Student: The target is a DUF4440 domain-containing protein from Alphaproteobacteria, with this sequence: MNPAPDQNENDEAIEAAQSVMAAHIKALNAGDEAALTATLHFPHYRLSGGQLKTWEEPADYWPDFLARAGDEWHHTVWDSLDVITAEPEKVHLNVRFTRYRENDSVLSQFGSIWVITKLDGIWAAQLRSSFAP

The starting minibinder is: SDELIEELREALDDVDDADDFKANVIEVLRLLAEAAEEADEDDYDFYMENEAQAVAFLADLLLNGDPNAREAYRDFLEDIIDDLEERQEEKEQ

The predicted pose of the binder on its target:
């Protein structure tokens, strides 16, 4: 083990970010709106196609996702979650994900970069840049 | 090609415009993402690493209002442009 104390804090941050992502996808696939928004900080920011969307409040997040994903969406899988950088209170993830229809056929596949932050002792996703529309 | 470098130079020239700094970062993110989609594997990592750094600048701006973000971002853009010009020269030789 390296002697630098910051490495242990970065490992804890990575584990926290992975837990946020796991909770996020579980809640998304269950349609559990309260659990889903508990994995996000508000304001939450999403950049796609040069458009920055800001959710100041949790209430619109789930309906906006459904509108964006379309009526064929059934569930999403994180194909990979690779750490780009980690600091004690901020982790950047390179994410690949697949959206599936109810019959498990592929609806769409995209990449994104997610920023997971610890604010007031709480880890949640603050910002992402997504290739998905 | 010269189109990406020209667009990044336009972003660099506009970096001091107080009204459009966030929009400047967002446009650079879009340009790097498009380049990454079109790149071979040697260039893909270059664009993804620089996209991640641009995401970091945007996050710091939105969350903290970092007073030095503009200067650091200018240096970042200059470095990307210099690296792209070097890569292009190597391909033309």
């Amino acid at each position: 083990m390296n002697p630098a104390p910051d490495q242990n804090e970065n490992d804890e941050a990575i584990e926290a970010a992975q837990s946020v992502m796991a909770a996020h996808i579980k809640a998304l696939n269950a349609g559990d709106e309260a659990a889903l928004t508990a994995t996000l900080h508000f304001p939450h920011y999403r950049l796609s196609g040069g458009q920055l969307k800001t959710w100041e409040e949790p209430a619109d997040y789930w309906p906006d996702f459904l509108a964006r994903a379309g009526d064929e969406w059934h569930h999403t899988v994180w194909d990979s979650l690779d750490v780009i950088t980690a600091e004690p209170e901020k982790v950047h993830l390179n994410v690949r994900f697949t959206r599936y229809r109810e019959n498990d056929s592929v609806l769409s596949q995209f990449g994104s970069i997610w920023v997971i932050t610890k604010l007031d002792g709480i880890w949640a996703a603050q910002l992402r840049s997504s290739f998905a529309p | 090609s010269d189109e990406l470098i020209e667009e990044l130079r336009e972003a660099l020239d506009d970096v001091d415009d107080a009204d459009d700094f966030k929009a400047n970062v967002i446009e650079v993110l879009r340009l790097l993402a498009e380049a990454a989609e079109e790149a071979d594997e040697d260039d893909y990592d270059f664009y993804m690493e620089n996209e991640a750094q641009a995401v970091a600048f945007l996050a710091d701006l939105l969350l903290n209002g970092d007073p030095n973000a503009r200067e650091a971002y200018r240096d970042f853009l200059e470095d990307i442009i210099d690296d792209l010009e070097e890569r292009q020269e190597e391909k033309e030789q």

Tutor: All the structures and outcomes here are model predictions, and none has been checked by experiment.

Student: Is the Y44E mutant a stronger binder?

Tutor: No, it's predicted to be weaker. The binder's Tyr44, on helix 3, hydrogen-bonds to the target's Arg96. Glutamate might seem a natural partner for arginine, but the mutant has no reliable pose. Tyrosine's reach or its ring may matter more than charge. We keep the starting sequence as the working design.

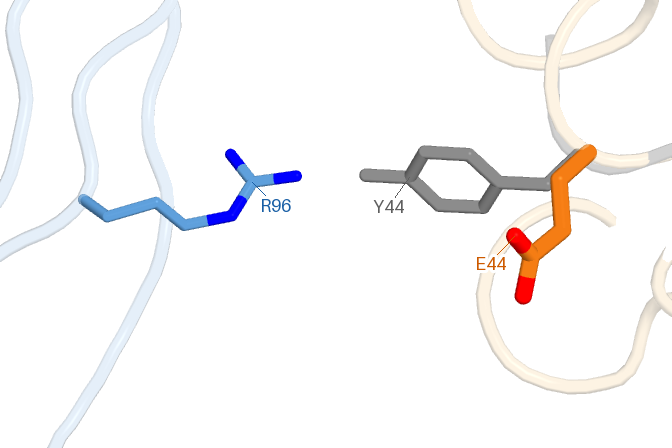
Y44E laid onto the earlier pose near Arg96, with the old side chain gray, the new one orange and the target's residues blue. Only one of the repeated predictions is pictured each time, with dashes for its possible hydrogen bonds; the text goes by what most predictions agree on, which may be fewer bonds.

Student: Is this binder improved by A52I?

Tutor: It appears not; predicted binding worsens. The binder's Ala52, on helix 3, rests against Ile84 on a target strand. With isoleucine, the model cannot place the binder with confidence. A bulky, branched side chain probably crowds a spot where the helix lies close to the sheet. Ala52 stays.

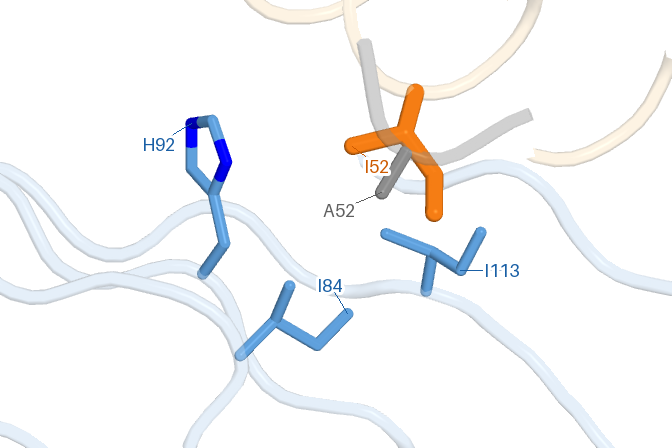
A52I with the target's Ile84, His92 and Ile113.

Student: What's the binding verdict on K22D?

Tutor: Unfavorable: weaker predicted binding, with no dependable pose. The binder's Lys22, on helix 2, only grazes the target's Leu52. So light a contact doesn't explain the loss, and we keep the lysine.

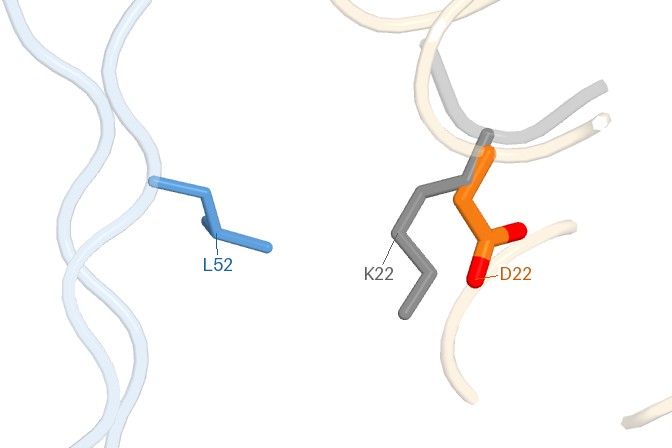
K22D laid onto the earlier pose beside the target's Leu52.

Student: Does the mutant with V55E and A56V represent an improvement in binding?

Tutor: No, a predicted regression. On helix 3, Val55 nestles against the target's Ile113 and Leu127, while Ala56 brushes its His92. The mutant has no trustworthy pose. Burying a charge among hydrophobic side chains is usually costly, which makes Glu55 a suspect, but Val56 could also contribute. Neither is kept.

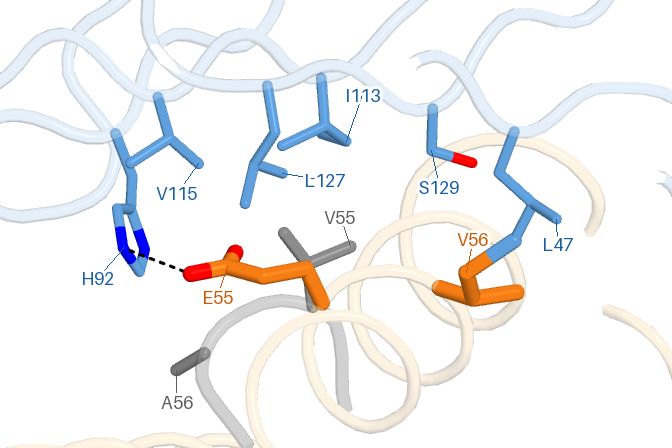
V55E and A56V with the target's His92, Ile113, Val115 and Leu127.

Student: Is the R30D mutant a stronger binder?

Tutor: No, it's predicted to bind about as well. Arg30, on helix 2, skims Gly50 in a target loop, and aspartate makes a hydrogen bond to that glycine's backbone. The new bond may do little more than replace bonds to water. The working design keeps Arg30.

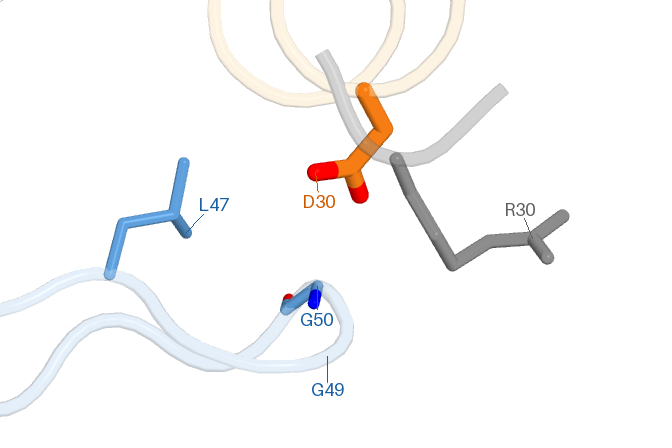
R30D with the target's Leu47, Gly49 and Gly50.

Student: Is this binder improved by Y44W?

Tutor: It appears not; computed binding worsens, and the pose becomes uncertain. Tryptophan is aromatic too, but it is larger and lacks the hydroxyl that tyrosine can offer the target's Arg96. Together with the glutamate result, this suggests that neither charge nor a ring alone can stand in for Tyr44, which stays.

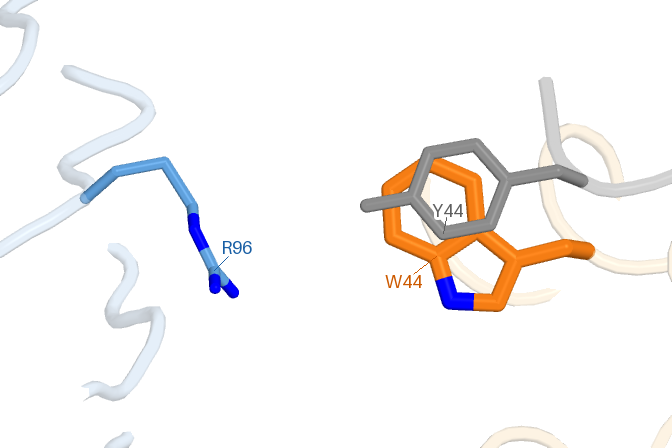
Y44W beside the target's Arg96.

Student: What's the binding verdict on E37Q, E51P and V55I together?

Tutor: Unfavorable: weaker predicted binding. Glu37, on helix 2, lightly touches the target's Phe131. On helix 3, Glu51 lies against the target's Ile113, and Val55 against Ile113 and Leu127. The mutant has no convincing pose. Proline breaks a helix's backbone hydrogen bonding and may distort the binding face, though its effect isn't isolated. All three are dropped.

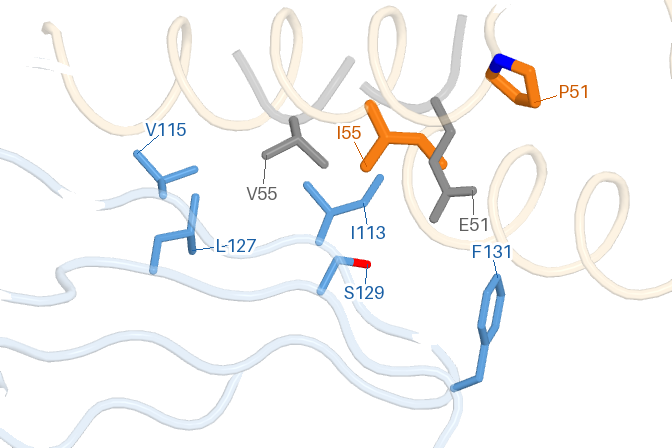
V55I and E51P laid onto the earlier pose near the target's Ile113, Val115, Leu127 and Ser129.

Student: Does the mutant with E49Q and A56D represent an improvement in binding?

Tutor: Yes, a predicted improvement. Where Ala56 hardly reached the target's His92, Asp56 leans on it and forms a salt bridge with the target's Lys90. Also on helix 3, Glu49 had no lasting contact, and Gln49 just reaches the target's Ile84 and Thr85. Pairing an acid with the lysine is a plausible source of the gain, but removing the charge at 49 could help too. Both enter the working design.

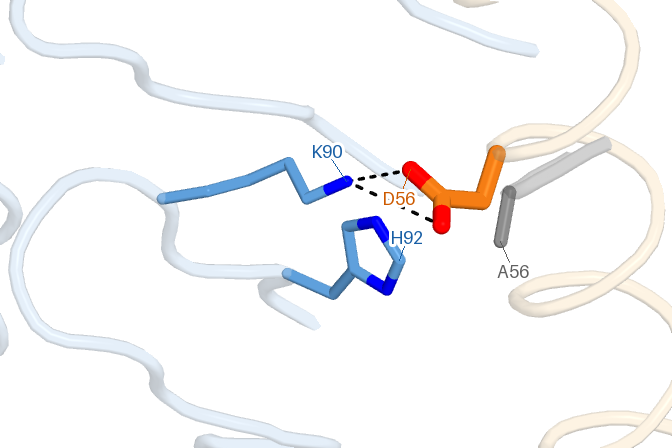
A56D with the target's Lys90 and His92.

Student: Is the V55L mutant a stronger binder?

Tutor: Yes, it's predicted to be stronger. In the working design, Val55 now makes only glancing contact with the target's Val115, Leu127 and Ser129. Leucine extends farther and sits firmly against Ile113, Val115 and Ser129, probably filling this largely hydrophobic patch better.

The neighbors adjust as well. The binder's Met48 gains contact with the target's Ile84, Ala59 takes over from Leu58 against Leu127, and Asp56 trades its packing on His92 for a hydrogen bond. Leu55 is carried forward.

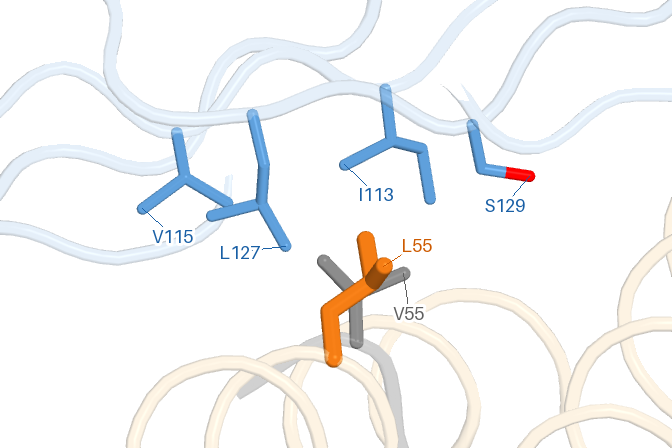
V55L with the target's Ile113, Val115, Leu127 and Ser129.

Student: Is this binder improved by A33L, D56Y and L63N?

Tutor: It appears not; predicted binding is far worse, with no reliable pose. Before, Ala33 on helix 2 lay against the target's Phe131, Asp56 bonded to its Lys90 and His92, and Leu63 on helix 3 covered its Tyr45 and Gln126. The mutant adds bulk at 33, swaps the acid for a large ring at 56 and makes 63 polar. Any of these could hurt, and none is kept.

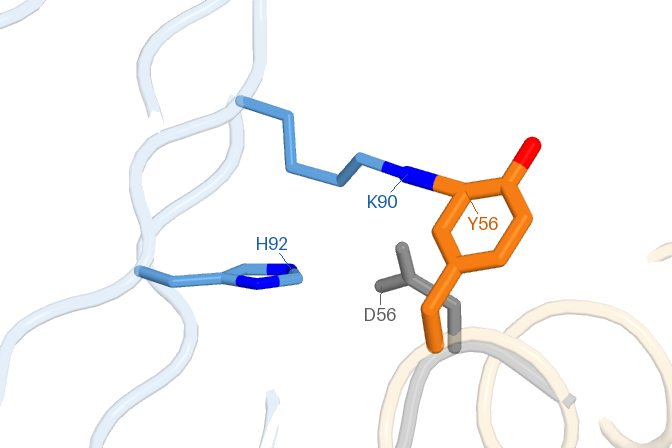
D56Y with the target's Lys90 and His92.

Student: What's the binding verdict on E34D with L55M?

Tutor: Unfavorable: weaker binding in the model. Residue 34, on helix 2, grazes the target's Phe131 either way. Met55 retains leucine's contacts with the target's Ile113 and Ser129 and reaches Leu127 and Arg128, but leaves Val115. The backbone of the binder's Ala52 also gains a hydrogen bond to His92. Flexible methionine may fit less snugly, or aspartate may weaken helix 2. We keep Glu34 and Leu55.

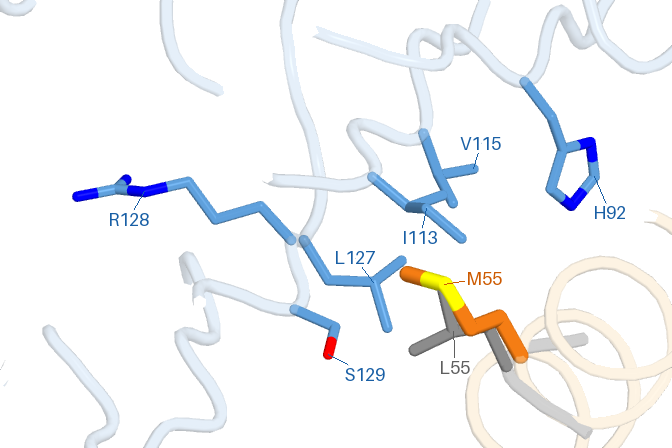
L55M with the target's Ile113, Val115, Leu127, Arg128 and Ser129.

Student: Does the M48I mutant represent an improvement in binding?

Tutor: Yes, a large predicted improvement. Met48, on helix 3, lies against the target's Ile84 and Asn94. Isoleucine holds on to those and adds Ile113, while the backbone of the binder's Ala52 gains a hydrogen bond to the target's His92. A shorter, less flexible side chain may let the helix settle more closely on the sheet. Ile48 joins the working design.

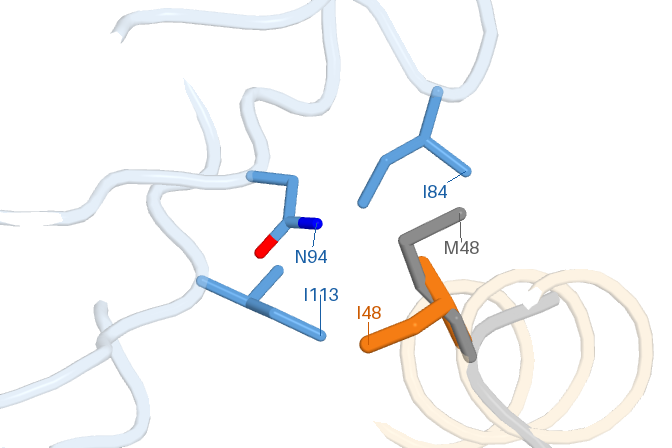
M48I with the target's Ile84, Asn94 and Ile113.

Student: Is the mutant with D20R, A59L and L63T a stronger binder?

Tutor: Yes, stronger by prediction. On helix 3, Leu59 extends alanine's contact with the target's Leu127 to include Gln126. Thr63 only brushes the target's Tyr45 and Gln126, where Leu63 sat firmly. Residue 20, in a binder loop, has no stable contact before or after. Elsewhere, Leu55 picks up Leu127, and Asp56 packs less against Lys90 while keeping the salt bridge.

Fuller hydrophobic coverage of Leu127 is a reasonable explanation, but no single mutation can take the credit. All three are carried forward.

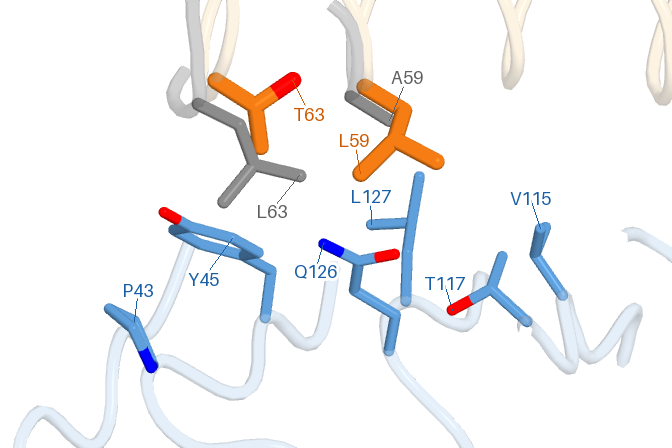
A59L and L63T with the target's Tyr45, Gln126 and Leu127.

Student: Is this binder improved by E34D, Q49D and A52E?

Tutor: It appears not; modelled binding worsens. Asp34 loses the faint contact with the target's Phe131, and Asp49 grazes Ile84 as glutamine did. Glu52 still lies against the target's Ile84 and His92, with hydrogen bonds to Thr85 and His92. The binder's Ile26 and Arg30 gain contacts around the target's Gly50 loop, but Ile48 loses Asn94.

The added acids may cost more to pull out of water than the new bonds repay. E34D was also in an earlier weaker mutant, so the cause remains open. The working design is unchanged.

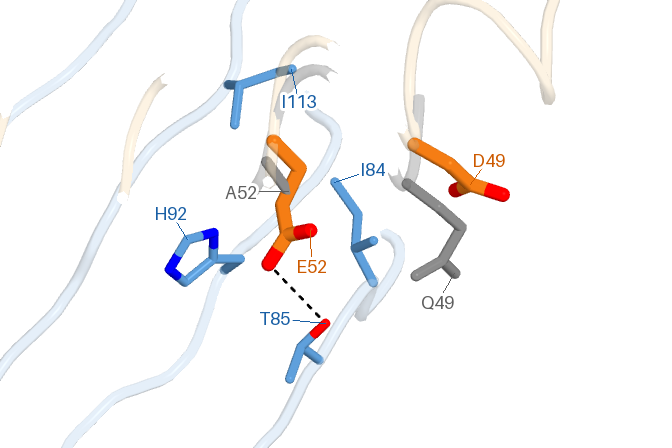
A52E and Q49D with the target's Ile84, Thr85 and His92.

Student: What's the binding verdict on A52S?

Tutor: Indifferent: no real predicted change. Serine keeps alanine's contact with the target's Ile84 and its backbone bond to His92, and replaces packing on His92 with another hydrogen bond. The binder's Ile26 and Arg30 again gain contacts around the Gly50 loop. Alongside the isoleucine and glutamate mutants, this suggests that small size matters most here. Ala52 stays.

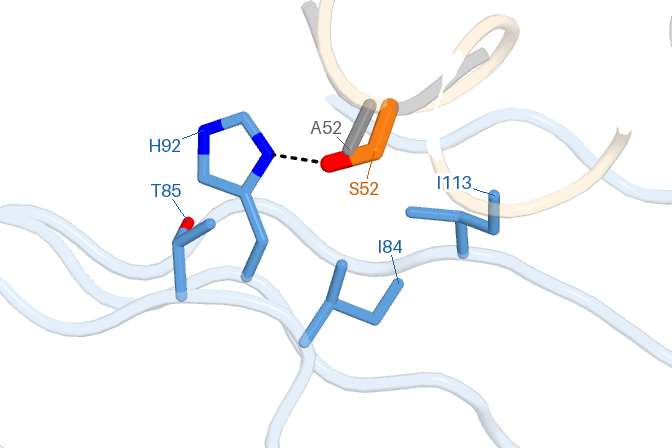
A52S with the target's Ile84, Thr85 and His92.

Student: Does the L62V mutant represent an improvement in binding?

Tutor: No; predicted binding is neither better nor worse. Leu62, on helix 3, spans the target's Tyr45 and Leu52. The shorter valine keeps Tyr45 and adds a backbone hydrogen bond to it, while the binder's Leu58 takes up Leu52. Gln49 gains a bond to the backbone of the target's Ile84, and Ile48 loses Asn94. These shifts seem to cancel, and we keep Leu62.

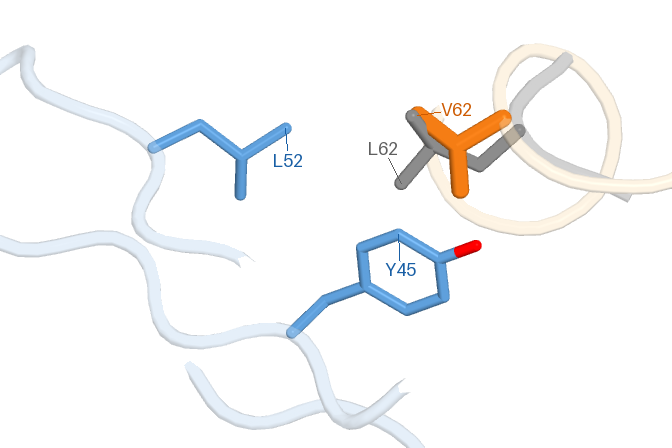
L62V with the target's Tyr45 and Leu52.

Student: Is the mutant with I48Q and D56N a stronger binder?

Tutor: No, it's expected to bind about as well. Gln48 still lies against the target's Ile84 and Asn94, giving up Ile113 but hydrogen-bonding to Asn94. Asn56 bonds to the target's Lys90 and His92; it loses the salt bridge, but also removes a negative charge near the target's Glu87. Elsewhere, Gln49 bonds to Ile84's backbone, Glu51 loses a bond to Ser129 and Ala52 loses contact with Ile84.

Each position may be making an even trade, or one mutation may offset the other. Neither is kept.

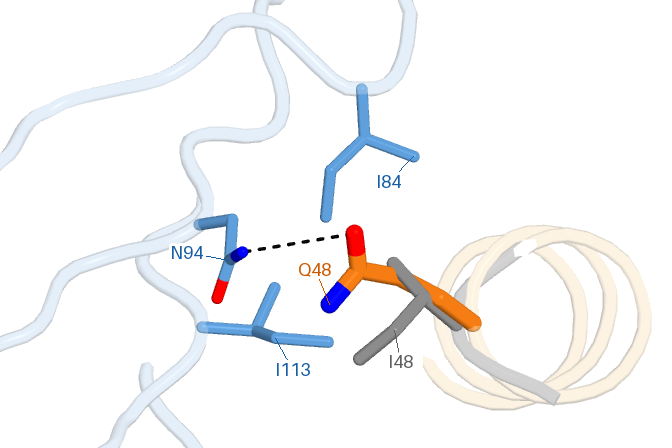
I48Q with the target's Ile84, Asn94 and Ile113.

Student: Which design is best overall?

Tutor: The working design carrying D20R, M48I, E49Q, V55L, A56D, A59L and L63T. It has a confidently modelled interface and is predicted to bind far better than the start. Its sequence is: SDELIEELREALDDVDDADRFKANVIEVLRLLAEAAEEADEDDYDFYIQNEAQALDFLLDLLTNGDPNAREAYRDFLEDIIDDLEERQEEKEQ

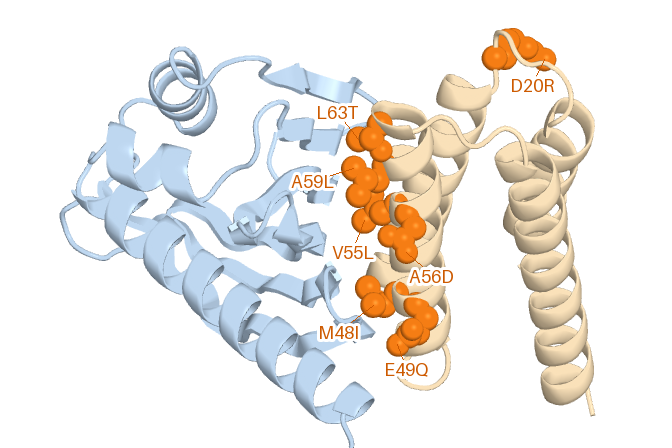
The final complex, with the target pale blue, the binder pale orange and the side chains that differ from the start as orange spheres.

Student: What does this target want from a binder?

Tutor: The predictions favor a helix lying along its sheet with well-fitted hydrophobic side chains. On the binder, Ile48 meets the target's Ile84 and Ile113, Leu55 covers Ile113, Val115 and Leu127, Leu59 meets Gln126 and Leu127, and Leu62, or valine, meets Tyr45. Helix 2 supports these, with Ile26 and Leu29 on the target's Leu47, and Ala33 and Glu37 on Phe131.

They also favor a small residue at 52, a short polar partner for the target's Lys90 and His92 at 56, and tyrosine at 44, which in the final model bonds to the target's Asn94. Glutamine at 48 is tolerated alongside asparagine at 56.

They argue against bulk at 52 and against replacing Tyr44 or Lys22 with the residues tried. Less certainly, since these came in combinations, they disfavor charge at 55, proline at 51 and a large ring at 56. An extra hydrogen bond alone is no promise of stronger predicted binding.